Biochemist: How does a nanobody grip a surface of loops and strands that mixes aromatic rings, charged side chains and exposed backbone? The target is the DUF3298 domain-containing protein from Pseudomonas plecoglossicida.

Target: MKITKADIEGDFLNVVAEGYFFGHGAGSAANRVISVNLNLKTGEPVEFKDLFRAGYIKPINQLTASRLSSQIPDHWFETVTDDQCYYFDSSYLNLCFSEYGVASGANGNVTVSIKIKDLRGFVSLNGPLAFAF

Starting nanobody: QVQLVESGGGSVQPGESLRLSCQASGRSVSTLSMAWYRQAPGKQRELVARISRRGRTKYGDSAWGRFTISRDNTRNTVYLQMTSLNVEDTAVYYCNGGSSSSASSQDAFLYWGRGTQVTVSS

Folding the sequences together gives this model.
């Protein structure tokens, strides 16, 4: 696994790591992407669910599917989870999907970028993305 | 720890049928999104069929109309029923499973079986 992103936005650190994973019985390597997201003032992890208000999954799924349909029409994305792989900067929230997660292996690891301003109404006012509203 | 074991592969003639099985352990298949992939010599691994936790299915182009994926929660097993087999279906077939369609956690989509060989020869 190699770190491919390590960025600070405000008081938040986003680290993304990628690499090939050899498992027993897999027959070949598959790409994987993971993230670690930290609040630098508290030292605590920031999970994907902590970015949003309650009830966020359905609207985030709709945005994510819309973006994926534009770039990978044959995708099979169904839902984000509370621990969805992500990173953000001042303008975009980026969702990361490991190879085979939402599309065929020909696509490798997949990133879906959503403008933070498009998240108006879903973002937690006490969370890392509140700065944009 | 999730383990996936495929069985049911073998040698058949064109036009024949096979049923592949994927036995899961360590977790119920009812909590996993399950798939079959295949890889022929010299080719990339490709999706054959997928079944979501809610039972929705999707098929790859090569499998459409000939193959059926199904799940039996009481046997903790996923099946691939293959009919009208031809030489181009010769491949190693892999069972794949995850706890969600998301690839963000250690439980998302990195459980692979060892594969089972299917050989179709005239």
């Amino acid at each position: 696994m190699k770190i491919t992103k390590a960025d600070i936005e405000g008081d938040f650190l986003n680290v993304v790591a990628e690499g090939y994973f050899f498992g027993h019985g897999a027959g070949s390597a598959a790409n994987r992407v993971i993230s670690v997201n930290l609040n630098l003032k508290t030292g605590e992890p920031v999970e994907f669910k902590d970015l949003f208000r309650a009830g966020y999954i359905k609207p985030i799924n709709q945005l994510t599917a819309s973006r994926l349909s534009s770039q990978i029409p044959d995708h099979w994305f169904e839902t984000v989870t509370d621990d969805q792989c992500y990173y953000f900067d001042s303008s975009y929230l980026n969702l990361c999907f490991s190879e085979y997660g939402v599309a065929s292996g020909a696509n490798g690891n997949v990133t879906v970028s959503i403008k933070i301003k498009d998240l108006r109404g879903f973002v937690s006012l006490n969370g890392p993305l509140a700065f944009a509203f | 720890q999730v383990q996936l074991v495929e069985s049911g592969g073998g040698s058949v003639q064109p036009g024949e049928s096979l049923r592949l099985s994927c036995q899961a352990s360590g977790r119920s298949v009812s909590t996993l999104s399950m798939a079959w992939y295949r890889q022929a010599p010299g080719k990339q691994r490709e999706l054959v069929a997928r079944i979501s936790r809610r039972g929705r299915t999707k098929y790859g182009d090569s499998a459409w109309g000939r193959f059926t994926i199904s799940r039996d929660n009481t046997r903790n097993t996923v099946y691939l029923q293959m009919t009208s087999l031809n030489v181009e279906d010769t491949a190693v077939y892999y069972c794949n499973g995850g706890s969600s369609s998301s690839a963000s956690s250690q439980d998302a989509f990195l459980y692979w079986g060892r594969g089972t060989q299917v050989t179709v020869s005239s």

Structural biologist: It has to cover greasy patches without stranding polar groups. Numbering runs sequentially along each chain, not by an antibody scheme. All structures and binding effects here are predictions and may be mistaken. Initially, binder L47, R50 and K58 lie against target W76, Y37 and W112 meet target Y100, and CDR3 reaches target Q84, C85 and F97. Each design is compared with the template, the best so far.

Biochemist: What does S101L/A103V do in CDR3?

Structural biologist: It gives a predicted loss. Binder S101 only grazes target T79 and G101, while A103 rests against target F97 and S98. With both enlarged, no reliable pose emerges. Crowding is plausible, but neither mutation can be singled out.

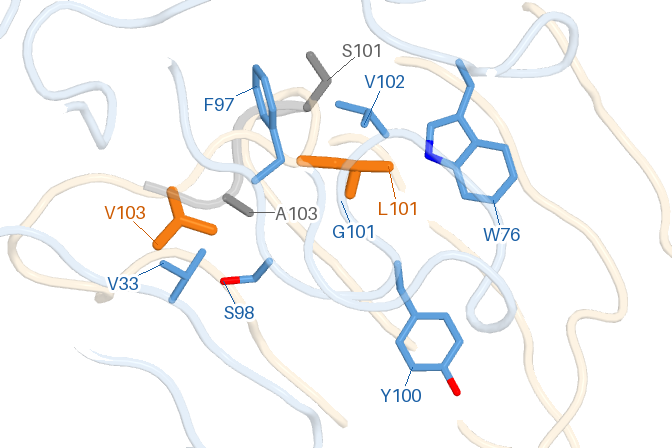
S101L/A103V near target F97, S98 and G101, with old side chains gray, new ones orange and target residues blue. These views use one predicted model apiece and draw its polar contacts as dashes; the description keeps to bonds found in a majority of the models.

Biochemist: And R50Y/F109D, in CDR2 and CDR3?

Structural biologist: That is predicted to bind more tightly and becomes the template. Y50 meets target W76 as arginine does, perhaps with a better ring-to-ring fit. F109 has no stable contact, and D109 merely brushes target H24. The pose shifts, bringing binder L47 against target S104 and adding hydrogen bonds from binder S52 to target E78 and binder Q106 to target S35.

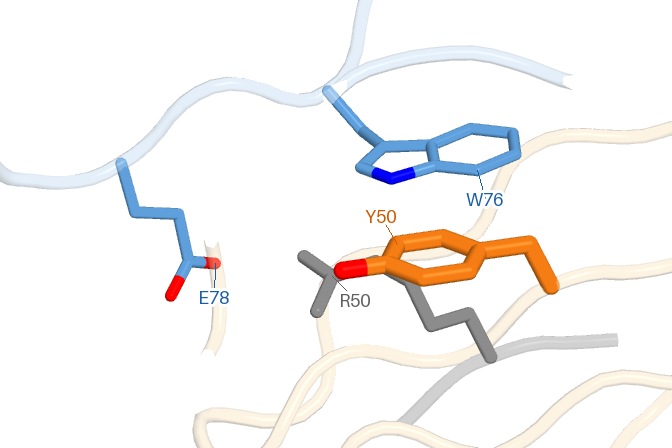
R50Y beside target W76 and E78.

Biochemist: What about Q106R/Y111I in CDR3?

Structural biologist: A large predicted loss. In the template, Q106 hydrogen-bonds to the side chain and backbone of target S35, and Y111 leans on target H24. The variant has no dependable pose, so giving up those contacts is only a possible cause.

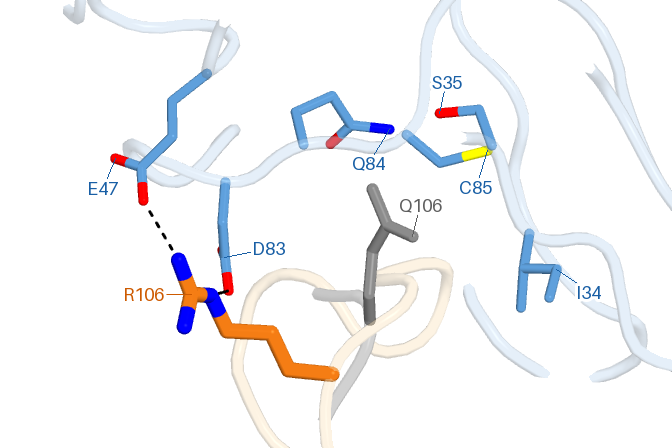
Q106R near target S35, D83 and Q84.

Biochemist: Suppose CDR3 loses side chains, with S102G/A103G?

Structural biologist: A predicted gain, and both are kept. The old residues only skim the target around F97. Now the backbone of binder G102 hydrogen-bonds to target S98, and that of G103 to target Q84 and C85. Binder S104 and S105 also bond to target D83, though Q106 lets go of target S35. Glycine probably lets the loop bend and approach closely enough to pair backbones.

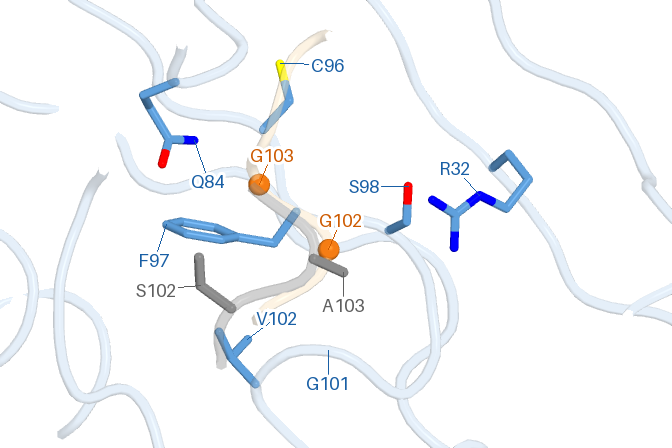
S102G/A103G near target Q84, F97 and S98.

Biochemist: How does S105I fare, further along that loop?

Structural biologist: It is predicted to bind much more weakly. Binder S105 holds the backbone of target D83 through both its hydroxyl and its own backbone. Isoleucine lacks the hydroxyl and adds branched bulk, which may not suit this loop arrangement, but there is no trustworthy pose to inspect.

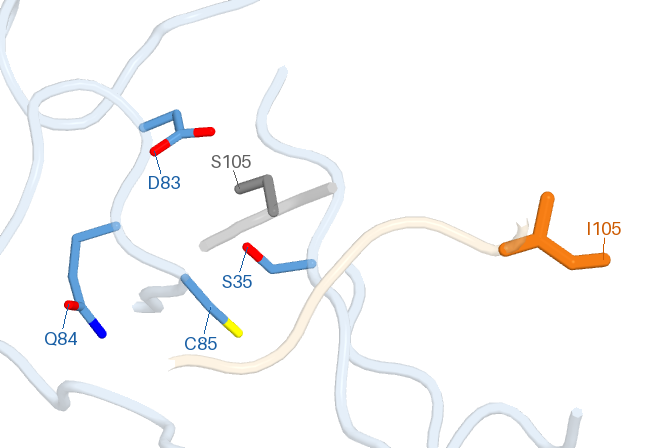
S105I laid onto the template's pose, near target D83, Q84 and C85.

Biochemist: And S101V/D107E, both in CDR3?

Structural biologist: The predicted loss is large. V101, like the serine, makes only glancing contacts, and E107 just reaches target R32, where D107 has no steady partner. The pose moves, and binder G102 trades target S98 for the backbones of target E78, T79 and G101. Those new bonds apparently fail to compensate.

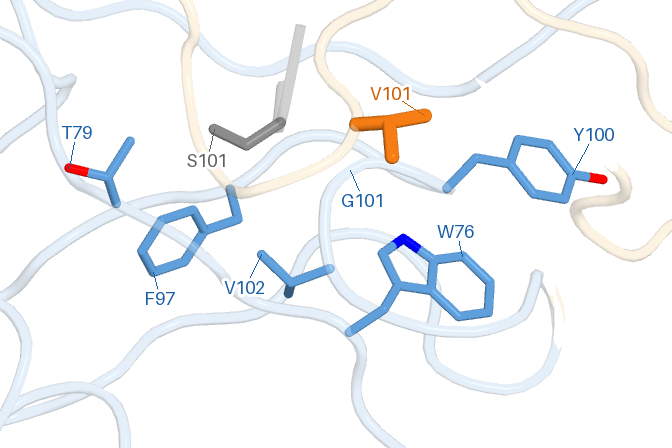
S101V near target W76, Y100 and G101.

Biochemist: What happens with S52K/L110Y, in CDR2 and CDR3?

Structural biologist: Binding is predicted to be far weaker. K52 lies against target E78 without serine's hydrogen bond, despite the opposite charges. Binder L110 covers target Y100 and pairs backbones with target H24, whereas Y110 turns to target R32 and bonds to the backbone of target E99 and G101. The pose shifts, and either mutation could be responsible.

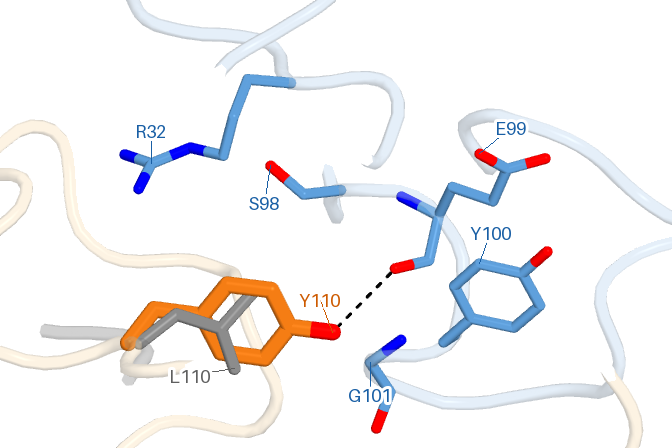
L110Y near target R32, E99 and G101, with the old binder laid onto the new pose.

Biochemist: What about Y50M/D107A, again in CDR2 and CDR3?

Structural biologist: A predicted loss. M50 still touches target W76, and position 107 has no steady contact either way. Binder S105 gains contact with target C85, but G102 loses a bond to target S98. A flexible methionine may cover tryptophan less well than a ring does, though D107A could contribute.

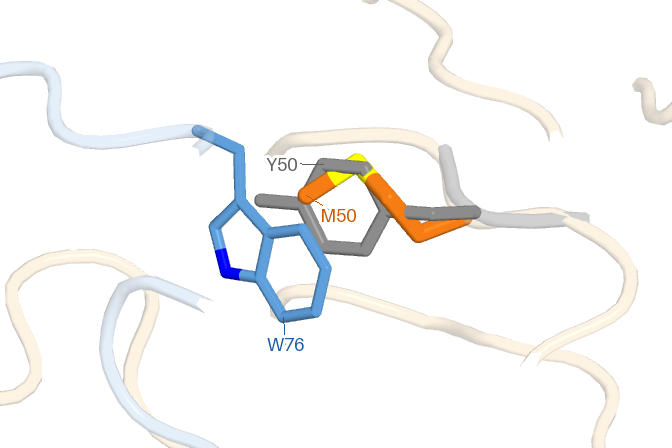
Y50M beside target W76.

Biochemist: And G98Q, near the start of CDR3?

Structural biologist: It is predicted to bind more tightly and joins the template. The glycine has no lasting contact, while glutamine reaches target Y100, lying against it and hydrogen-bonding to its backbone. That seems to outweigh binder W112 losing touch with target S28.

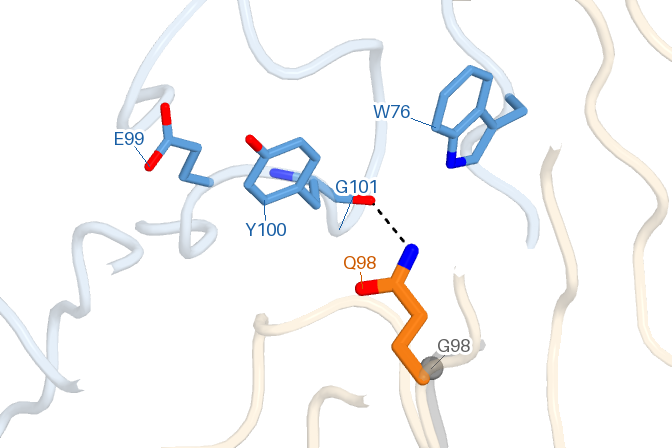
G98Q near target Y100 and G101.

Biochemist: What does Y50R/S105G do?

Structural biologist: It brings a large predicted loss. R50 stays against target W76, but G105 gives up serine's bonds to target D83 and only brushes target R32. Binder Q98, G102 and G103 lose bonds to the target backbone too, which new bonds from binder K58 and Q106 apparently cannot offset.

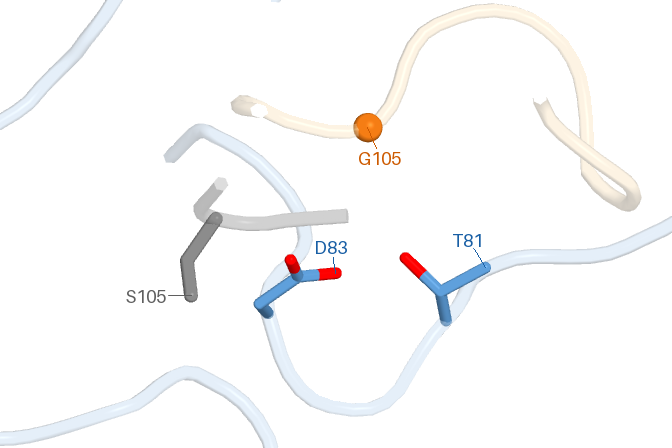
S105G near target T81 and D83, with the old binder laid onto the new pose.

Biochemist: And Y50R alone?

Structural biologist: Also a predicted loss, but a smaller one. Arginine still contacts target W76, and binder K58 bonds to the backbone of target H75, yet binder L47 loses its packing with target S104, and Q98 with target Y100. So tyrosine is favored here, and S105G probably adds damage of its own in the pair.

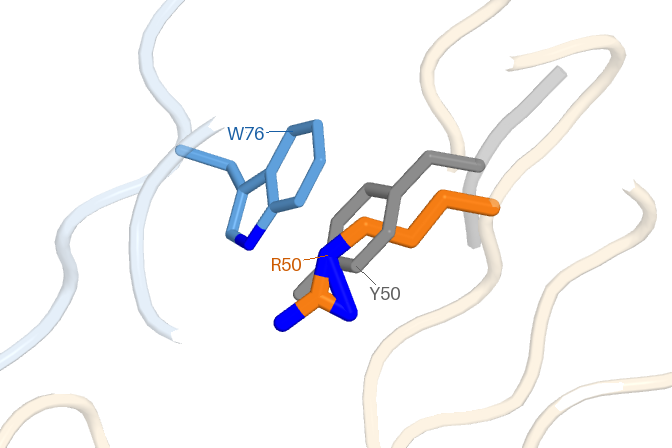
Y50R beside target W76.

Biochemist: What about A108F in CDR3?

Structural biologist: A predicted gain, carried forward. Binder A108 offers just a backbone hydrogen bond to target R32. The phenyl ring settles among target F21, R32, S98 and G101, probably filling space a methyl group leaves empty. The loop also rearranges: binder S104 bonds to target R32, and S105 leaves target D83 for I34 and S35.

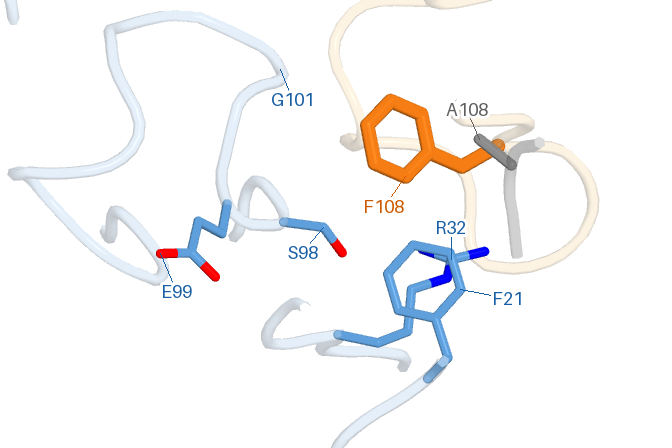
A108F among target F21, R32, S98 and G101.

Biochemist: How does S105I behave on this template?

Structural biologist: It is predicted to bind about equally well, and is not kept. Serine's bond to target S35 goes, but isoleucine nestles against target I34, D83 and C85, with backbone bonds to target R32 and D83. Binder Q106 gains a bond to target D83, while G103 loses its bond to target Q84. The rearranged loop seems to accommodate a side chain that the earlier one could not.

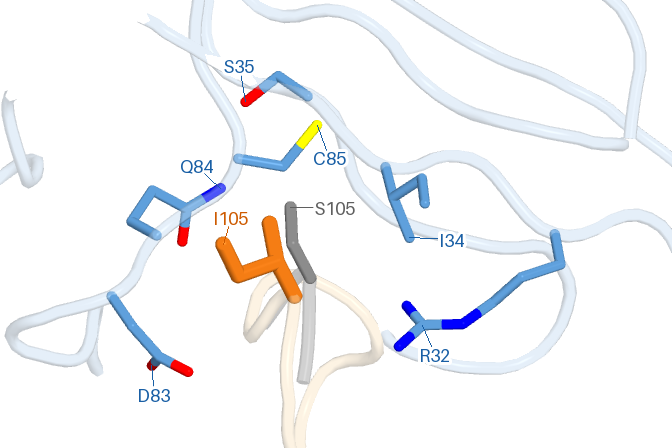
S105I near target R32, I34, D83 and C85.

Biochemist: And Q106R/Y111I on the same template?

Structural biologist: No appreciable change is predicted, so the template stands. Binder Q106 now only grazes target R32 and D83, so there may be little to lose by replacing it. R106 forms a salt bridge with target D83, and I111 touches target H24 as tyrosine does. An exposed salt bridge may barely repay the cost of shedding water.

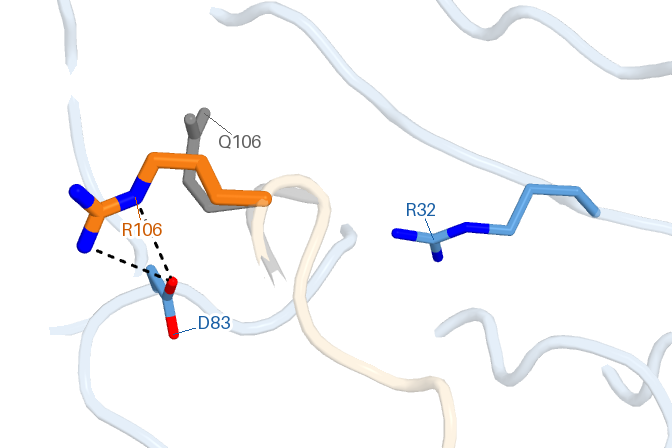
Q106R near target R32 and D83.

Biochemist: What about Y50S/G102S?

Structural biologist: That is predicted to bind much more weakly. S50 still reaches target W76, but with far less surface. Binder S102 bonds to target G101 instead of S98, and the salt bridge from binder R56 to target E78 disappears. Losing either the ring or the glycine could account for it.

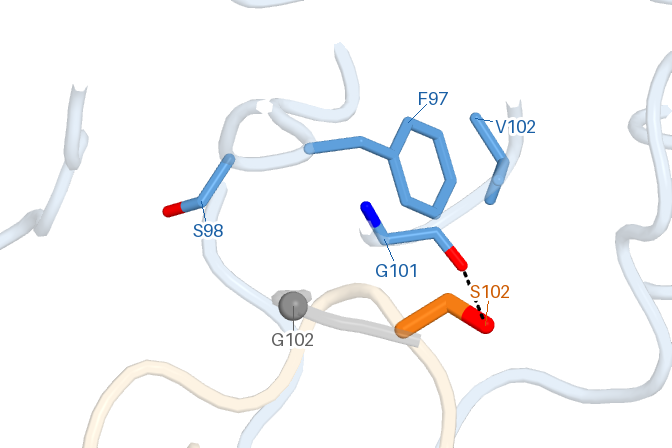
G102S near target F97, S98 and G101.

Biochemist: And the conservative S101T?

Structural biologist: The prediction is essentially unchanged, and serine stays. Threonine contacts target V102 in place of F97, and binder S105 regains a backbone bond to target D83. It looks like an even trade.

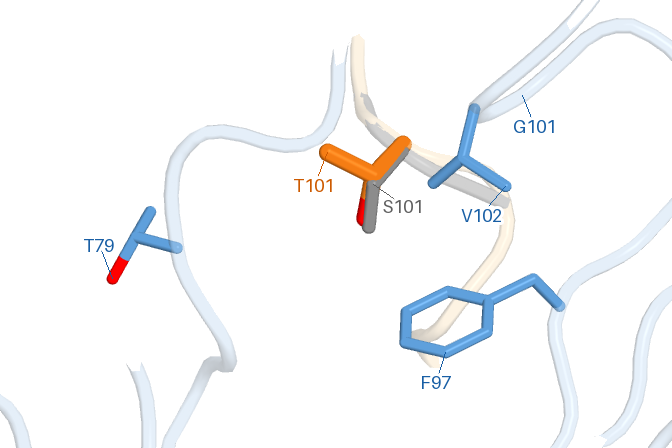
S101T near target T79, F97 and V102.

Biochemist: What does S100T/L110W do in CDR3?

Structural biologist: A large loss is predicted. Binder S100 hardly meets the target, and T100 has no steady contact. W110 keeps target Y100 and reaches target A30, but gives up leucine's contact with target F21 and its backbone bond to target H24. Binder G102 and S104 lose bonds too. The indole may be too big, though its effect is not isolated.

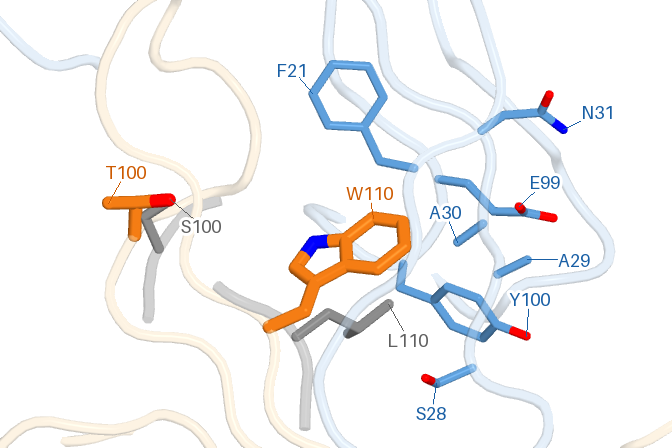
S100T/L110W near target F21, A30 and Y100.

Biochemist: And S101N/S105I?

Structural biologist: A predicted gain, and both are kept. N101 retains serine's contact with target F97, adds target V102 and hydrogen-bonds to the backbone of target T79. I105 again sits against target I34, D83 and C85. Since S105I alone is neutral on this template, the asparagine probably makes the difference, although it may need the isoleucine.

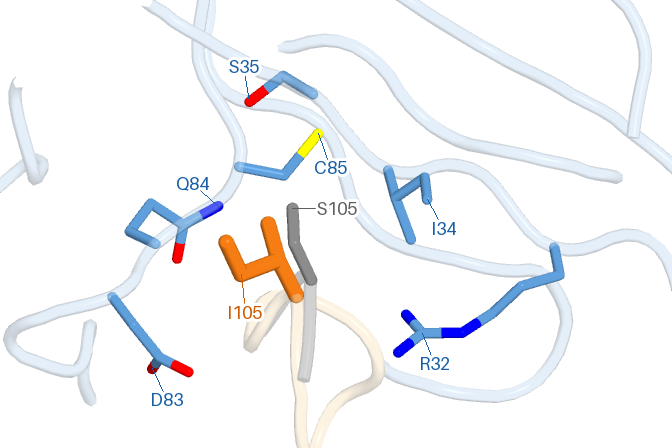
S105I near target R32, I34, D83 and C85.

Biochemist: Which design comes out best overall?

Structural biologist: That one, carrying R50Y/G98Q/S101N/S102G/A103G/S105I/A108F/F109D. It is predicted to bind far more tightly than the start, with a confidently modelled interface.

Final nanobody: QVQLVESGGGSVQPGESLRLSCQASGRSVSTLSMAWYRQAPGKQRELVAYISRRGRTKYGDSAWGRFTISRDNTRNTVYLQMTSLNVEDTAVYYCNGQSSNGGSIQDFDLYWGRGTQVTVSS

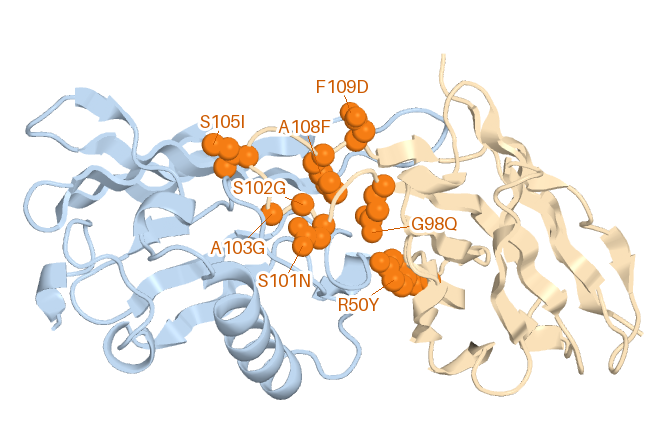
The final complex, with the target pale blue, the binder pale orange and side chains that differ from the start as orange spheres.

Biochemist: So what does this target want from a binder?

Structural biologist: The predictions favor nonpolar cover for its aromatic rings and hydrogen bonds to its exposed backbone. For cover, that means binder Y50 against target W76, F108 between target F21 and R32, and L110 with framework Y37 and W112 around target Y100. For hydrogen bonds, it means amides at binder 98 and 101 reaching target Y100 and T79, glycines at 102 and 103 pairing with target S98 and C85, and a small hydroxyl at 52 for target E78.

They disfavor arginine at binder 50. Designs with larger rings at 110, leucine or valine at 101, side chains restored near the glycine pair, or glycine at 105 also fare poorly, though each carries a second mutation. Positions 105, 106 and 111 depend on context: mutations that bring large predicted losses early on are tolerated once Q98 and F108 are in place.